# A nanobody against the toxin of a bacterial toxin-antitoxin system

An aspartate on one of the target's strands marks this site, with arginines on one side of it and a stretch of nonpolar side chains on the other. The target is the toxin component of a bacterial toxin-antitoxin system, and the binder is a nanobody. All structures and binding effects described here are predicted by computation, not measured at the bench.

Target sequence: MEIHWSDEKNDLLKQKFGFGFERIVIALSEGMLLDDRRHVNIERYAHQRQLVVEIEGYAFIVPYVETERGVFLKTFFPSRKAVRSREQEQTWQ

Starting nanobody: QVQLQESGGGLVQAGGSLRLSCAASGNEFAIDPIGWYRQAPGKEREFVAAITASGLTIYADSVKGRFTISRDNAKNTVYLQMNSLKPEDTAVYYCASAKGGYWGQGTQVTVSS

Structure prediction before any mutation:
Amino acid sequence: MEIHWSDEKNDLLKQKFGFGFERIVIALSEGMLLDDRRHVNIERYAHQRQLVVEIEGYAFIVPYVETERGVFLKTFFPSRKAVRSREQEQTWQ
Amino acid sequence: QVQLQESGGGLVQAGGSLRLSCAASGNEFAIDPIGWYRQAPGKEREFVAAITASGLTIYADSVKGRFTISRDNAKNTVYLQMNSLKPEDTAVYYCASAKGGYWGQGTQVTVSS
């Protein structure tokens, strides 16, 4: 299964967060996948799913679509619900 | 509640192959990542591979190209096909549900030189 993205979008994400989709791939290979779920707005985004990936204690939402060759990552952004589990055992949301 | 049961471990010579199974009971199989982890004596548990309900597969770098994870929804079972086994693959292998924090009891894989 191949993971792809737009190089232009990746450059924008690097400017905003200091890292791009490559860091998402690294986190996945480290076993930091927390969830793989349907997009909340299925009426508008029926073909999209979301990965939830932990990076350095913070959860990131990664919208993606399935393709015949694999998956295409559209963007990522931090999740407010999972960002602060600091002093409790890690929980899945 | 999810129940996970691993099977398929054993002794195999280096270069050989082995197929592990993880049978899940309950509905968690269809909605969450199921993964394999392993722990060798004196070492921390490490991630091996995971598969999601949508069929996305993820591998640790140390096993990529040698191990293949798959799922059979009709049997609620996840498989780990391990090829080109090395002595450093020797460990207790655990099946786990990411969402519930559930673990199986583990199955021993021993790879001899």
């Amino acid at each position: 299964m191949e993971i792809h993205w737009s190089d232009e979008k990746n450059d924008l994400l690097k400017q905003k967060f200091g890292f791009g989709f490559e860091r998402i791939v690294i986190a996945l290979s480290e076993g930091m996948l927390l969830d793989d779920r349907r997009h909340v707005n299925i009426e508008r985004y029926a073909h999209q799913r979301q990965l939830v990936v932990e990076i350095e204690g913070y959860a990131f939402i990664v919208p993606y679509v399935e393709t015949e060759r694999g998956v295409f990552l559209k963007t990522f952004f931090p999740s407010r619900k999972a960002v602060r589990s600091r002093e409790q055992e890690q929980t899945w949301q | 509640q999810v129940q996970l049961q691993e099977s398929g471990g054993g002794l195999v010579q280096a270069g050989g192959s082995l197929r592990l199974s993880c049978a899940a009971s309950g509905n968690e199989f269809a909605i969450d990542p199921i993964g394999w982890y392993r722990q060798a004596p004196g070492k921390e548990r490490e991630f091996v591979a995971a598969i999601t309900a949508s069929g996305l597969t993820i591998y640790a770098d140390s096993v990529k190209g040698r191990f293949t994870i798959s799922r059979d929804n009709a049997k609620n079972t996840v498989y780990l096909q391990m090829n080109s086994l090395k002595p450093e693959d020797t460990a207790v292998y655990y099946c786990a549900s990411a969402k519930g924090g559930y673990w199986g009891q583990g199955t021993q894989v021993t790879v001899s030189s």

Residues are numbered sequentially along each chain, without an antibody numbering scheme. Every substitution is in the binder, and each step is compared with the current lead, the best design up to that point.

At the outset, the binder's CDR2 loop hydrogen-bonds to that aspartate, target Asp36, through Thr52 and Ser54, while its Leu56 and Ile58 cover nonpolar surface. Pro33 in CDR1 rests on target Leu33 and Asp35, and framework Phe47 lies across target Ser29, Glu30 and Gly31.

## CDR2 between target Asp36 and Leu28

Step 1. The T52N+I58N variant is predicted to bind far less tightly than the starting design. Binder Thr52 had bonded to target Asp36 and Ile58 had touched target Leu28, but the variant cannot be placed reliably. Either asparagine could be responsible.

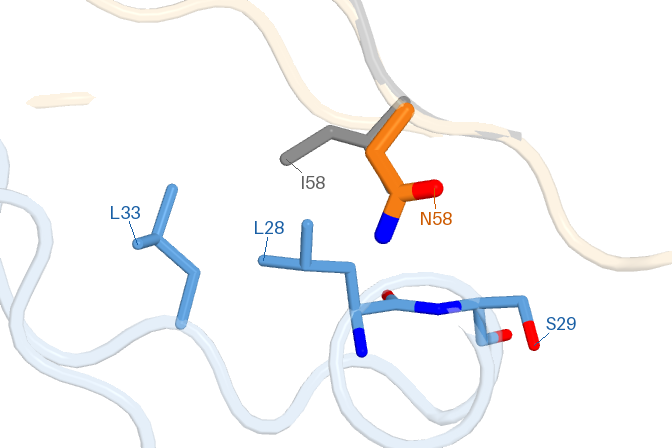
I58N overlaid on the earlier pose near target Leu28, Ser29 and Leu33, with the old side chain gray, the new one orange and target residues blue. Dashes in these pictures mark polar contacts in a single prediction; the text goes by what most predictions agree on, which may be fewer bonds.

Step 2. What S54A does is boost predicted binding, and it becomes the current lead. This CDR2 position gives up hydrogen bonds to target Asp36 and Tyr64 but stays against Arg49, and binder Arg45 now meets target Trp92. The serine's bonds may not have repaid the cost of stripping water from its hydroxyl.

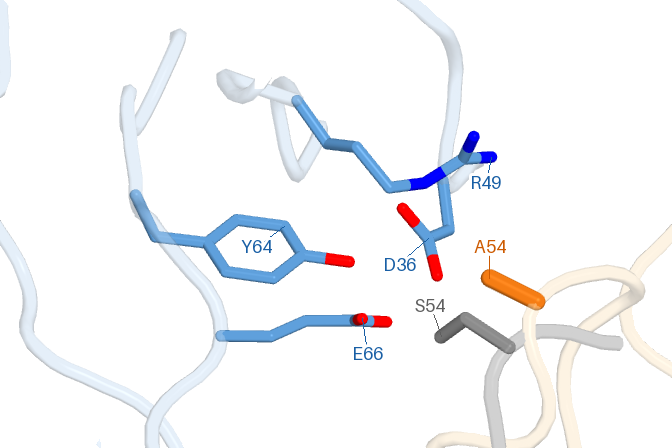
S54A beside target Asp36, Arg49, Tyr64 and Glu66.

Step 3. Given I58F+G100Q, much stronger binding is expected, and both substitutions are carried forward. Binder Phe58 keeps the isoleucine's contacts with target Leu28 and Leu33 and also reaches Met1. The pose shifts: binder Leu56 trades target Leu51 for Tyr64, and the Arg45 contact disappears. Position 100 in CDR3 makes no lasting contact before or after, so the ring is the likelier cause, though it is not isolated here.

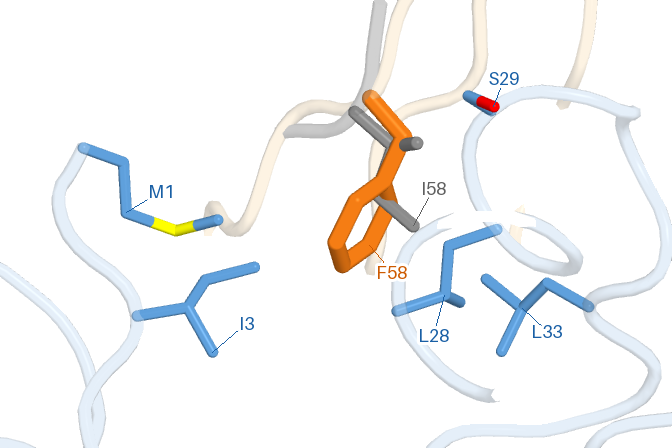
I58F among target Met1, Ile3, Leu28 and Leu33.

Step 4. In silico, T52I+F58Q should lower affinity sharply. No dependable pose emerges. The binder loses both the hydroxyl that bonded to target Asp36 and the ring that covered Met1, Leu28 and Leu33, and either loss might suffice.

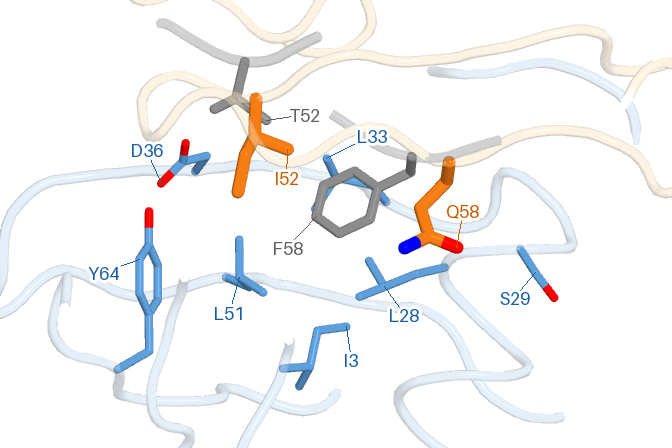
T52I+F58Q with target Leu28, Leu33, Asp36 and Tyr64.

Step 5. The I31N+F58P variant is modelled as binding far more weakly than the current lead. Position 31 in CDR1 only grazes target Asp36 in either form. Pro58 retains just target Leu28, and binder Leu56 slips from target Tyr64 and Val71 to Leu51. Proline probably covers too little surface and may also distort the backbone.

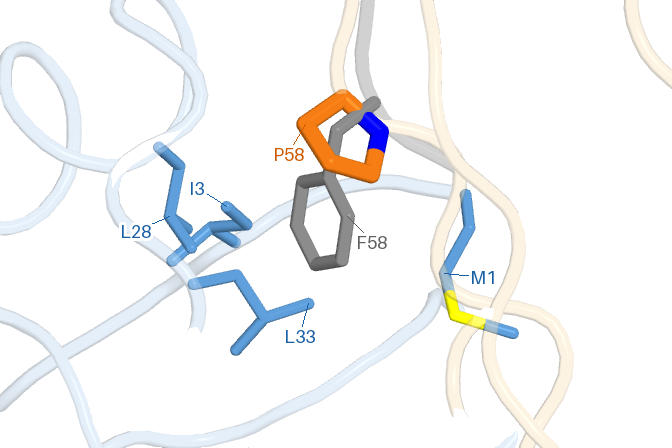
F58P near target Met1, Ile3, Leu28 and Leu33.

Step 6. T52K+A54V greatly reduces predicted binding. Thr52's bond to target Asp36 and Ala54's contact with target Arg49 give way to an uncertain pose. Lysine complements aspartate in charge, but may be too long to stand in for threonine; the valine's share is unknown.

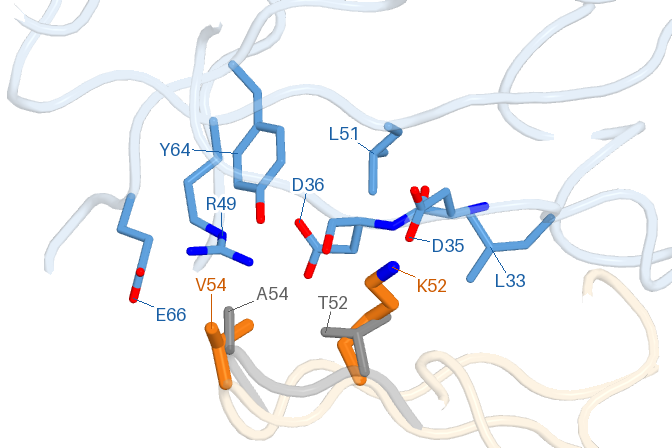
T52K+A54V overlaid on the earlier pose, with target Asp35, Asp36, Arg49 and Tyr64.

## The CDR2 tip and the surface around target Met1

Step 7. With I31T+L56Y, expected binding is much diminished. Binder Thr31 merely brushes target Asp35 and Asp36. Tyr56 keeps the leucine's contacts with target Met1 and Val71 and hydrogen-bonds to Glu66, but leaves Tyr64, while binder Ala54 parts from target Arg49. The new bond apparently does not make up for the altered fit.

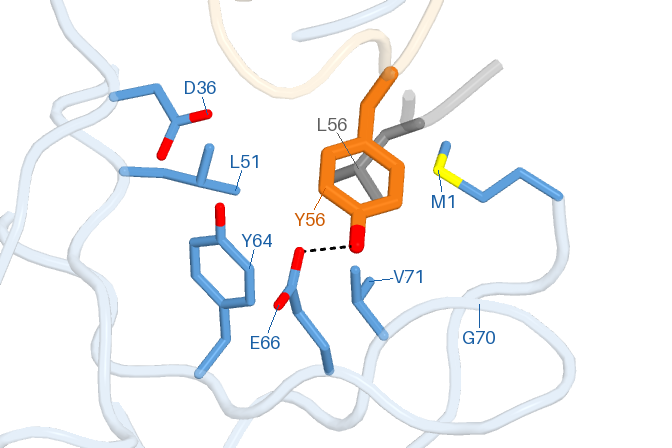
L56Y among target Met1, Tyr64, Glu66 and Val71.

Step 8. By computation, A54I+L56Y should lower affinity steeply. Binder Ile54 adds target Glu66 to its Arg49 contact. Tyr56 bonds to Glu66 and to the backbone of target Gly70, yet again loses Tyr64. Tyrosine is the common factor in this step and the previous one, which suggests that leucine fits better, although neither tests it alone.

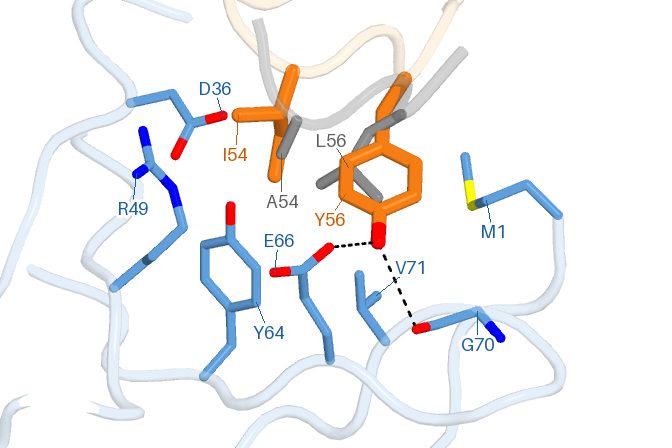
A54I+L56Y with target Arg49, Tyr64, Glu66 and Gly70.

Step 9. The T52R+F58L variant is predicted to hold the target far less tightly than the current lead. Its placement is too uncertain to show what replaces the bond to target Asp36 or the ring's nonpolar contacts. As with lysine, a positive charge at binder position 52 brings no evident rescue.

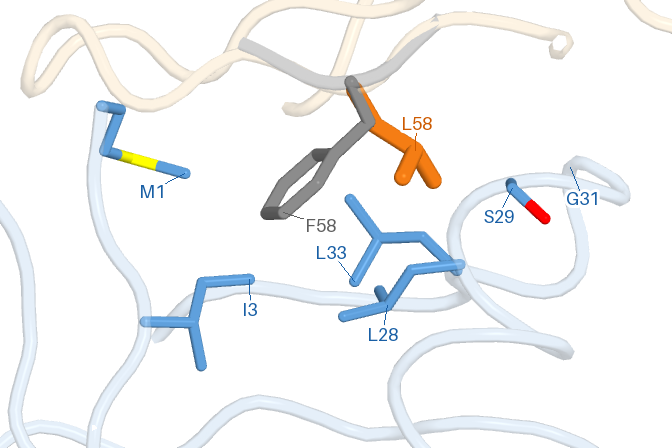
F58L overlaid on the earlier pose near target Met1, Leu28 and Leu33.

Step 10. F58Y, on its own, cuts predicted binding severely. Binder Phe58 had nestled against target Met1, Leu28 and Leu33, and adding a hydroxyl leaves no trustworthy pose. A plausible reading is that this nonpolar patch offers the hydroxyl neither room nor a partner.

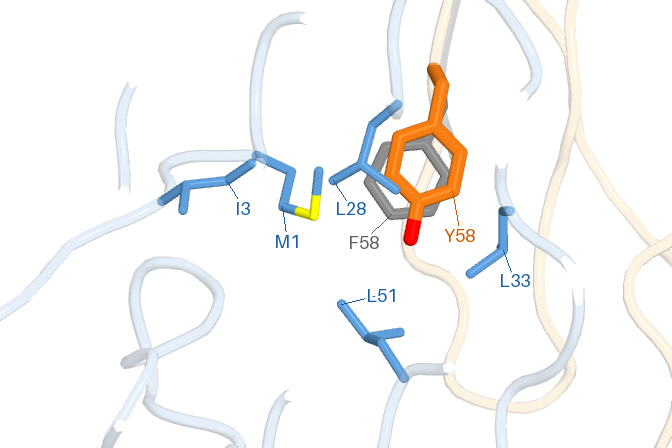
F58Y with target Met1, Leu28, Leu33 and Leu51.

Step 11. Given F58L alone, far weaker binding is expected. The leucine still meets target Leu28 and Leu33 but falls short of Met1, and binder Leu56 loses target Tyr64. Nonpolar character is thus insufficient; the ring's reach and flat shape seem to matter.

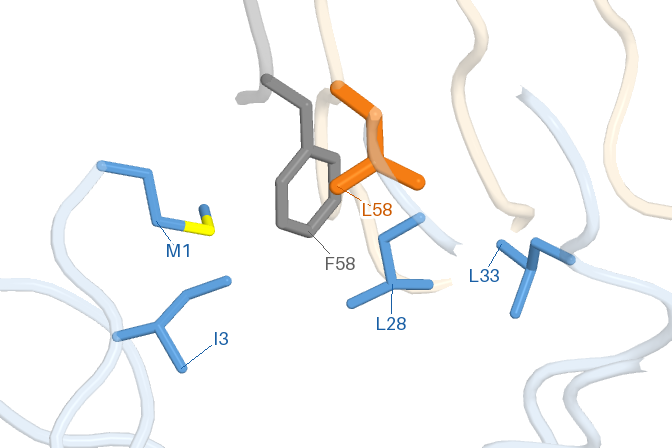
F58L beside target Met1, Ile3, Leu28 and Leu33.

Step 12. In silico, L56G+T57D should weaken affinity greatly. The complex has no well-defined pose. Glycine removes the side chain that lay against target Met1, Tyr64 and Val71, and aspartate adds charge where binder Thr57 only skimmed Met1. The lost packing is the more obvious suspect.

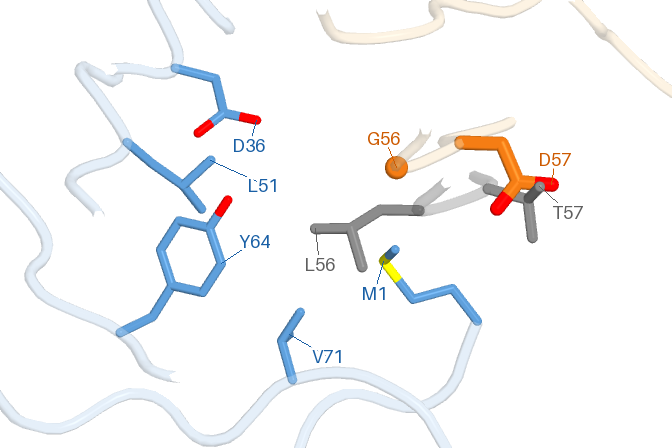
L56G+T57D near target Met1, Tyr64 and Val71.

## The target strand from Leu34 to Arg38

Step 13. The E28T+P33N variant is predicted to bind less tightly than the current lead. Binder position 28 in CDR1 has no stable contact either way. Asn33 hydrogen-bonds to target Asp35 but gives up the proline's packing against Leu33 and Asp35, which appears to be a poor exchange.

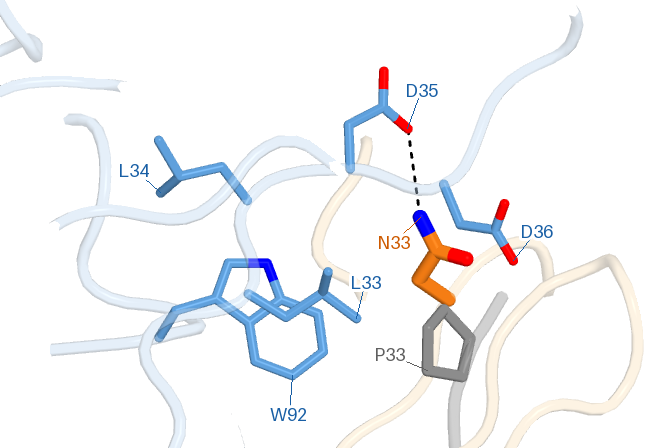
P33N beside target Leu33, Leu34, Asp35 and Asp36.

Step 14. What A54F+A98I does is improve predicted binding, and the pair joins the current lead. Where alanine met only target Arg49, Phe54 spreads over Asp36, Arg37, Arg38 and Arg49; aromatic rings often lie well against arginine side chains. In CDR3, Ile98 turns a glancing contact with target Leu33 into packing against Leu33 and Leu34. Binder Phe58 also gains target Leu51. The credit cannot be divided between the two substitutions.

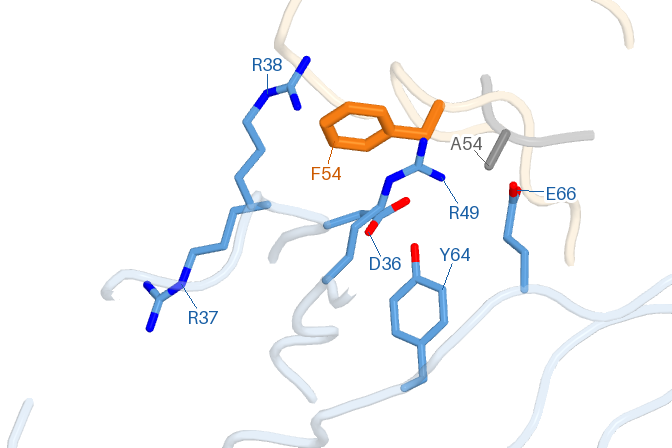
A54F among target Asp36, Arg37, Arg38 and Arg49.

Step 15. For T52W+F54N, the expectation is much poorer binding. No pose can be assigned with confidence. Tryptophan may crowd target Asp36 where binder Thr52 bonded to it, and asparagine lacks the broad face that Phe54 presented to the target's arginines.

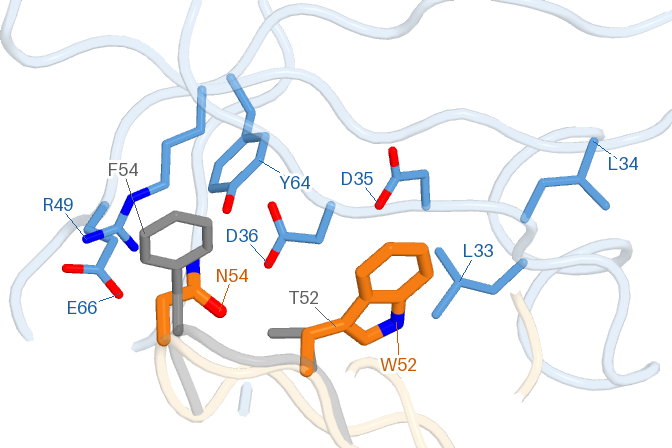
T52W+F54N overlaid on the earlier pose, with target Asp36, Arg49 and Tyr64.

## The nonpolar patch and the interface rim

Step 16. Computationally, L56E+T57I should bring a large drop in affinity. The pose is again unresolved. Binder position 57 had only fleeting contact with target Met1, so the likelier problem is a carboxylate at 56, among target Met1, Tyr64 and Val71 and near the like charge of Glu66.

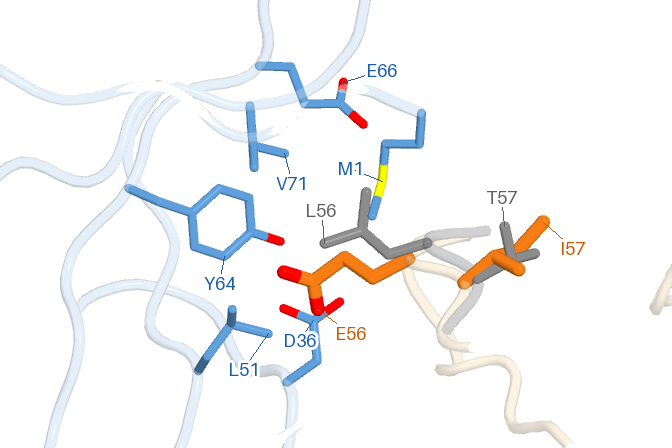
L56E+T57I overlaid on the earlier pose near target Met1, Tyr64, Glu66 and Val71.

Step 17. The I31G+F58S variant is modelled as a far weaker binder than the current lead. Position 31 stays clear of the target, while Ser58 keeps target Leu28 but loses Met1, Leu33 and Leu51. The pose shifts and binder Leu56 picks up Leu51, apparently without compensating for the missing ring.

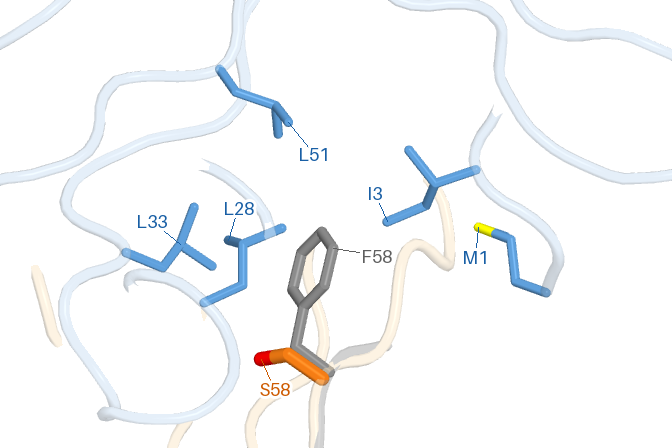
F58S with target Met1, Leu28, Leu33 and Leu51.

Step 18. Y102Q leaves predicted binding about as it was, and it is not adopted. Neither side chain at this CDR3 position makes a persistent contact with the target, consistent with the neutral result.

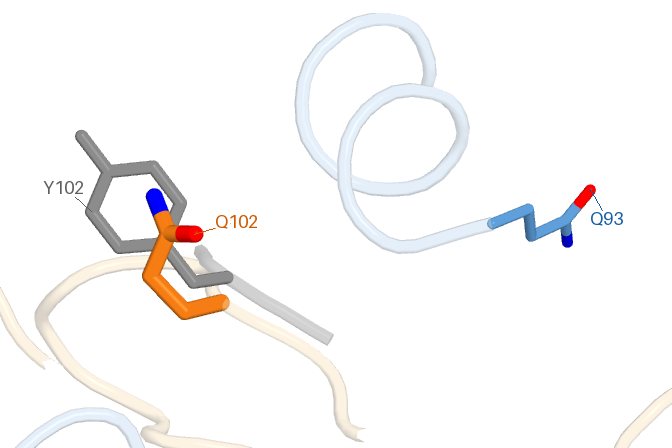
Y102Q and target Gln93.

Step 19. Given F58V+Y59S, diminished binding is expected. Of the ring's partners, Val58 retains only target Leu28, and binder Leu56 loses target Val71. Binder position 59 grazes target Ser29 before and after. Reduced coverage probably accounts for the decline, but the contacts do not explain why it is milder than with other replacements of Phe58.

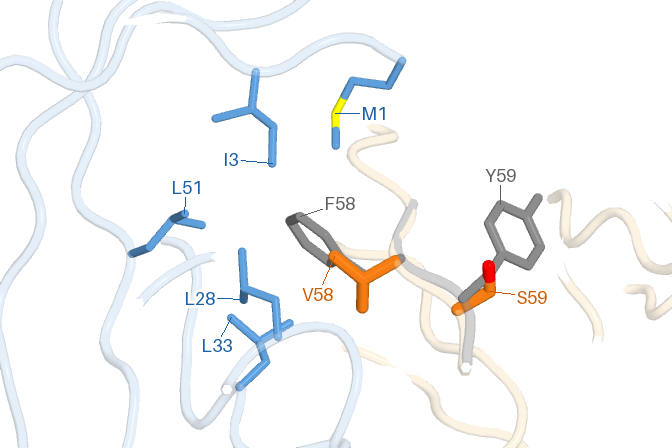
F58V+Y59S near target Met1, Leu28, Leu33 and Leu51.

## The assembled interface

The best design is the one from step 14, which differs from the start by S54F+I58F+A98I+G100Q. It is predicted to bind far better than the starting nanobody, and its interface is modelled with confidence.

Final nanobody: QVQLQESGGGLVQAGGSLRLSCAASGNEFAIDPIGWYRQAPGKEREFVAAITAFGLTFYADSVKGRFTISRDNAKNTVYLQMNSLKPEDTAVYYCASIKQGYWGQGTQVTVSS

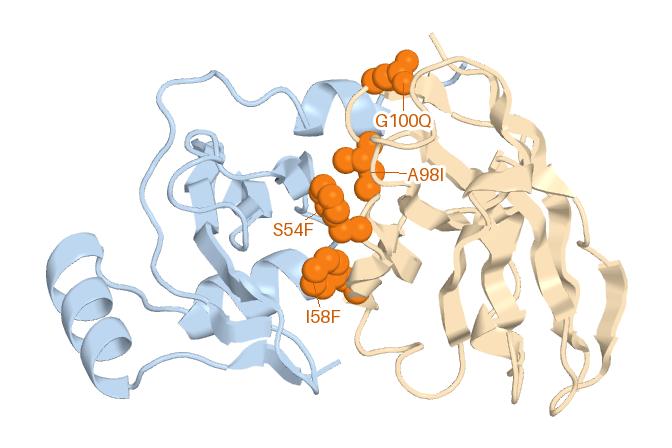
The final complex, with the target pale blue, the binder pale orange and the side chains that differ from the start as orange spheres.

The predictions favor a mostly nonpolar CDR2 with a small polar anchor. Binder position 58 is best served by phenylalanine, spanning target Met1, Leu28, Leu33 and Leu51. Leucine suits position 56, against target Met1, Tyr64 and Val71. Threonine at 52 supplies the hydrogen bond to target Asp36, and every variant replacing it fares far worse, though always with a second substitution present. At 54, alanine outperforms serine, and phenylalanine along the target's arginines is favored together with Ile98 against target Leu33 and Leu34.

Around this core, the favored design keeps Pro33 on target Leu33 and Asp35, Phe47 across target Ser29 to Gly31, and Lys99 in a salt bridge with target Asp35; the last two are never varied. The predictions argue against smaller or hydroxyl-bearing side chains at 58, against tyrosine, glycine or glutamate at 56, and against trading close nonpolar packing for an extra hydrogen bond.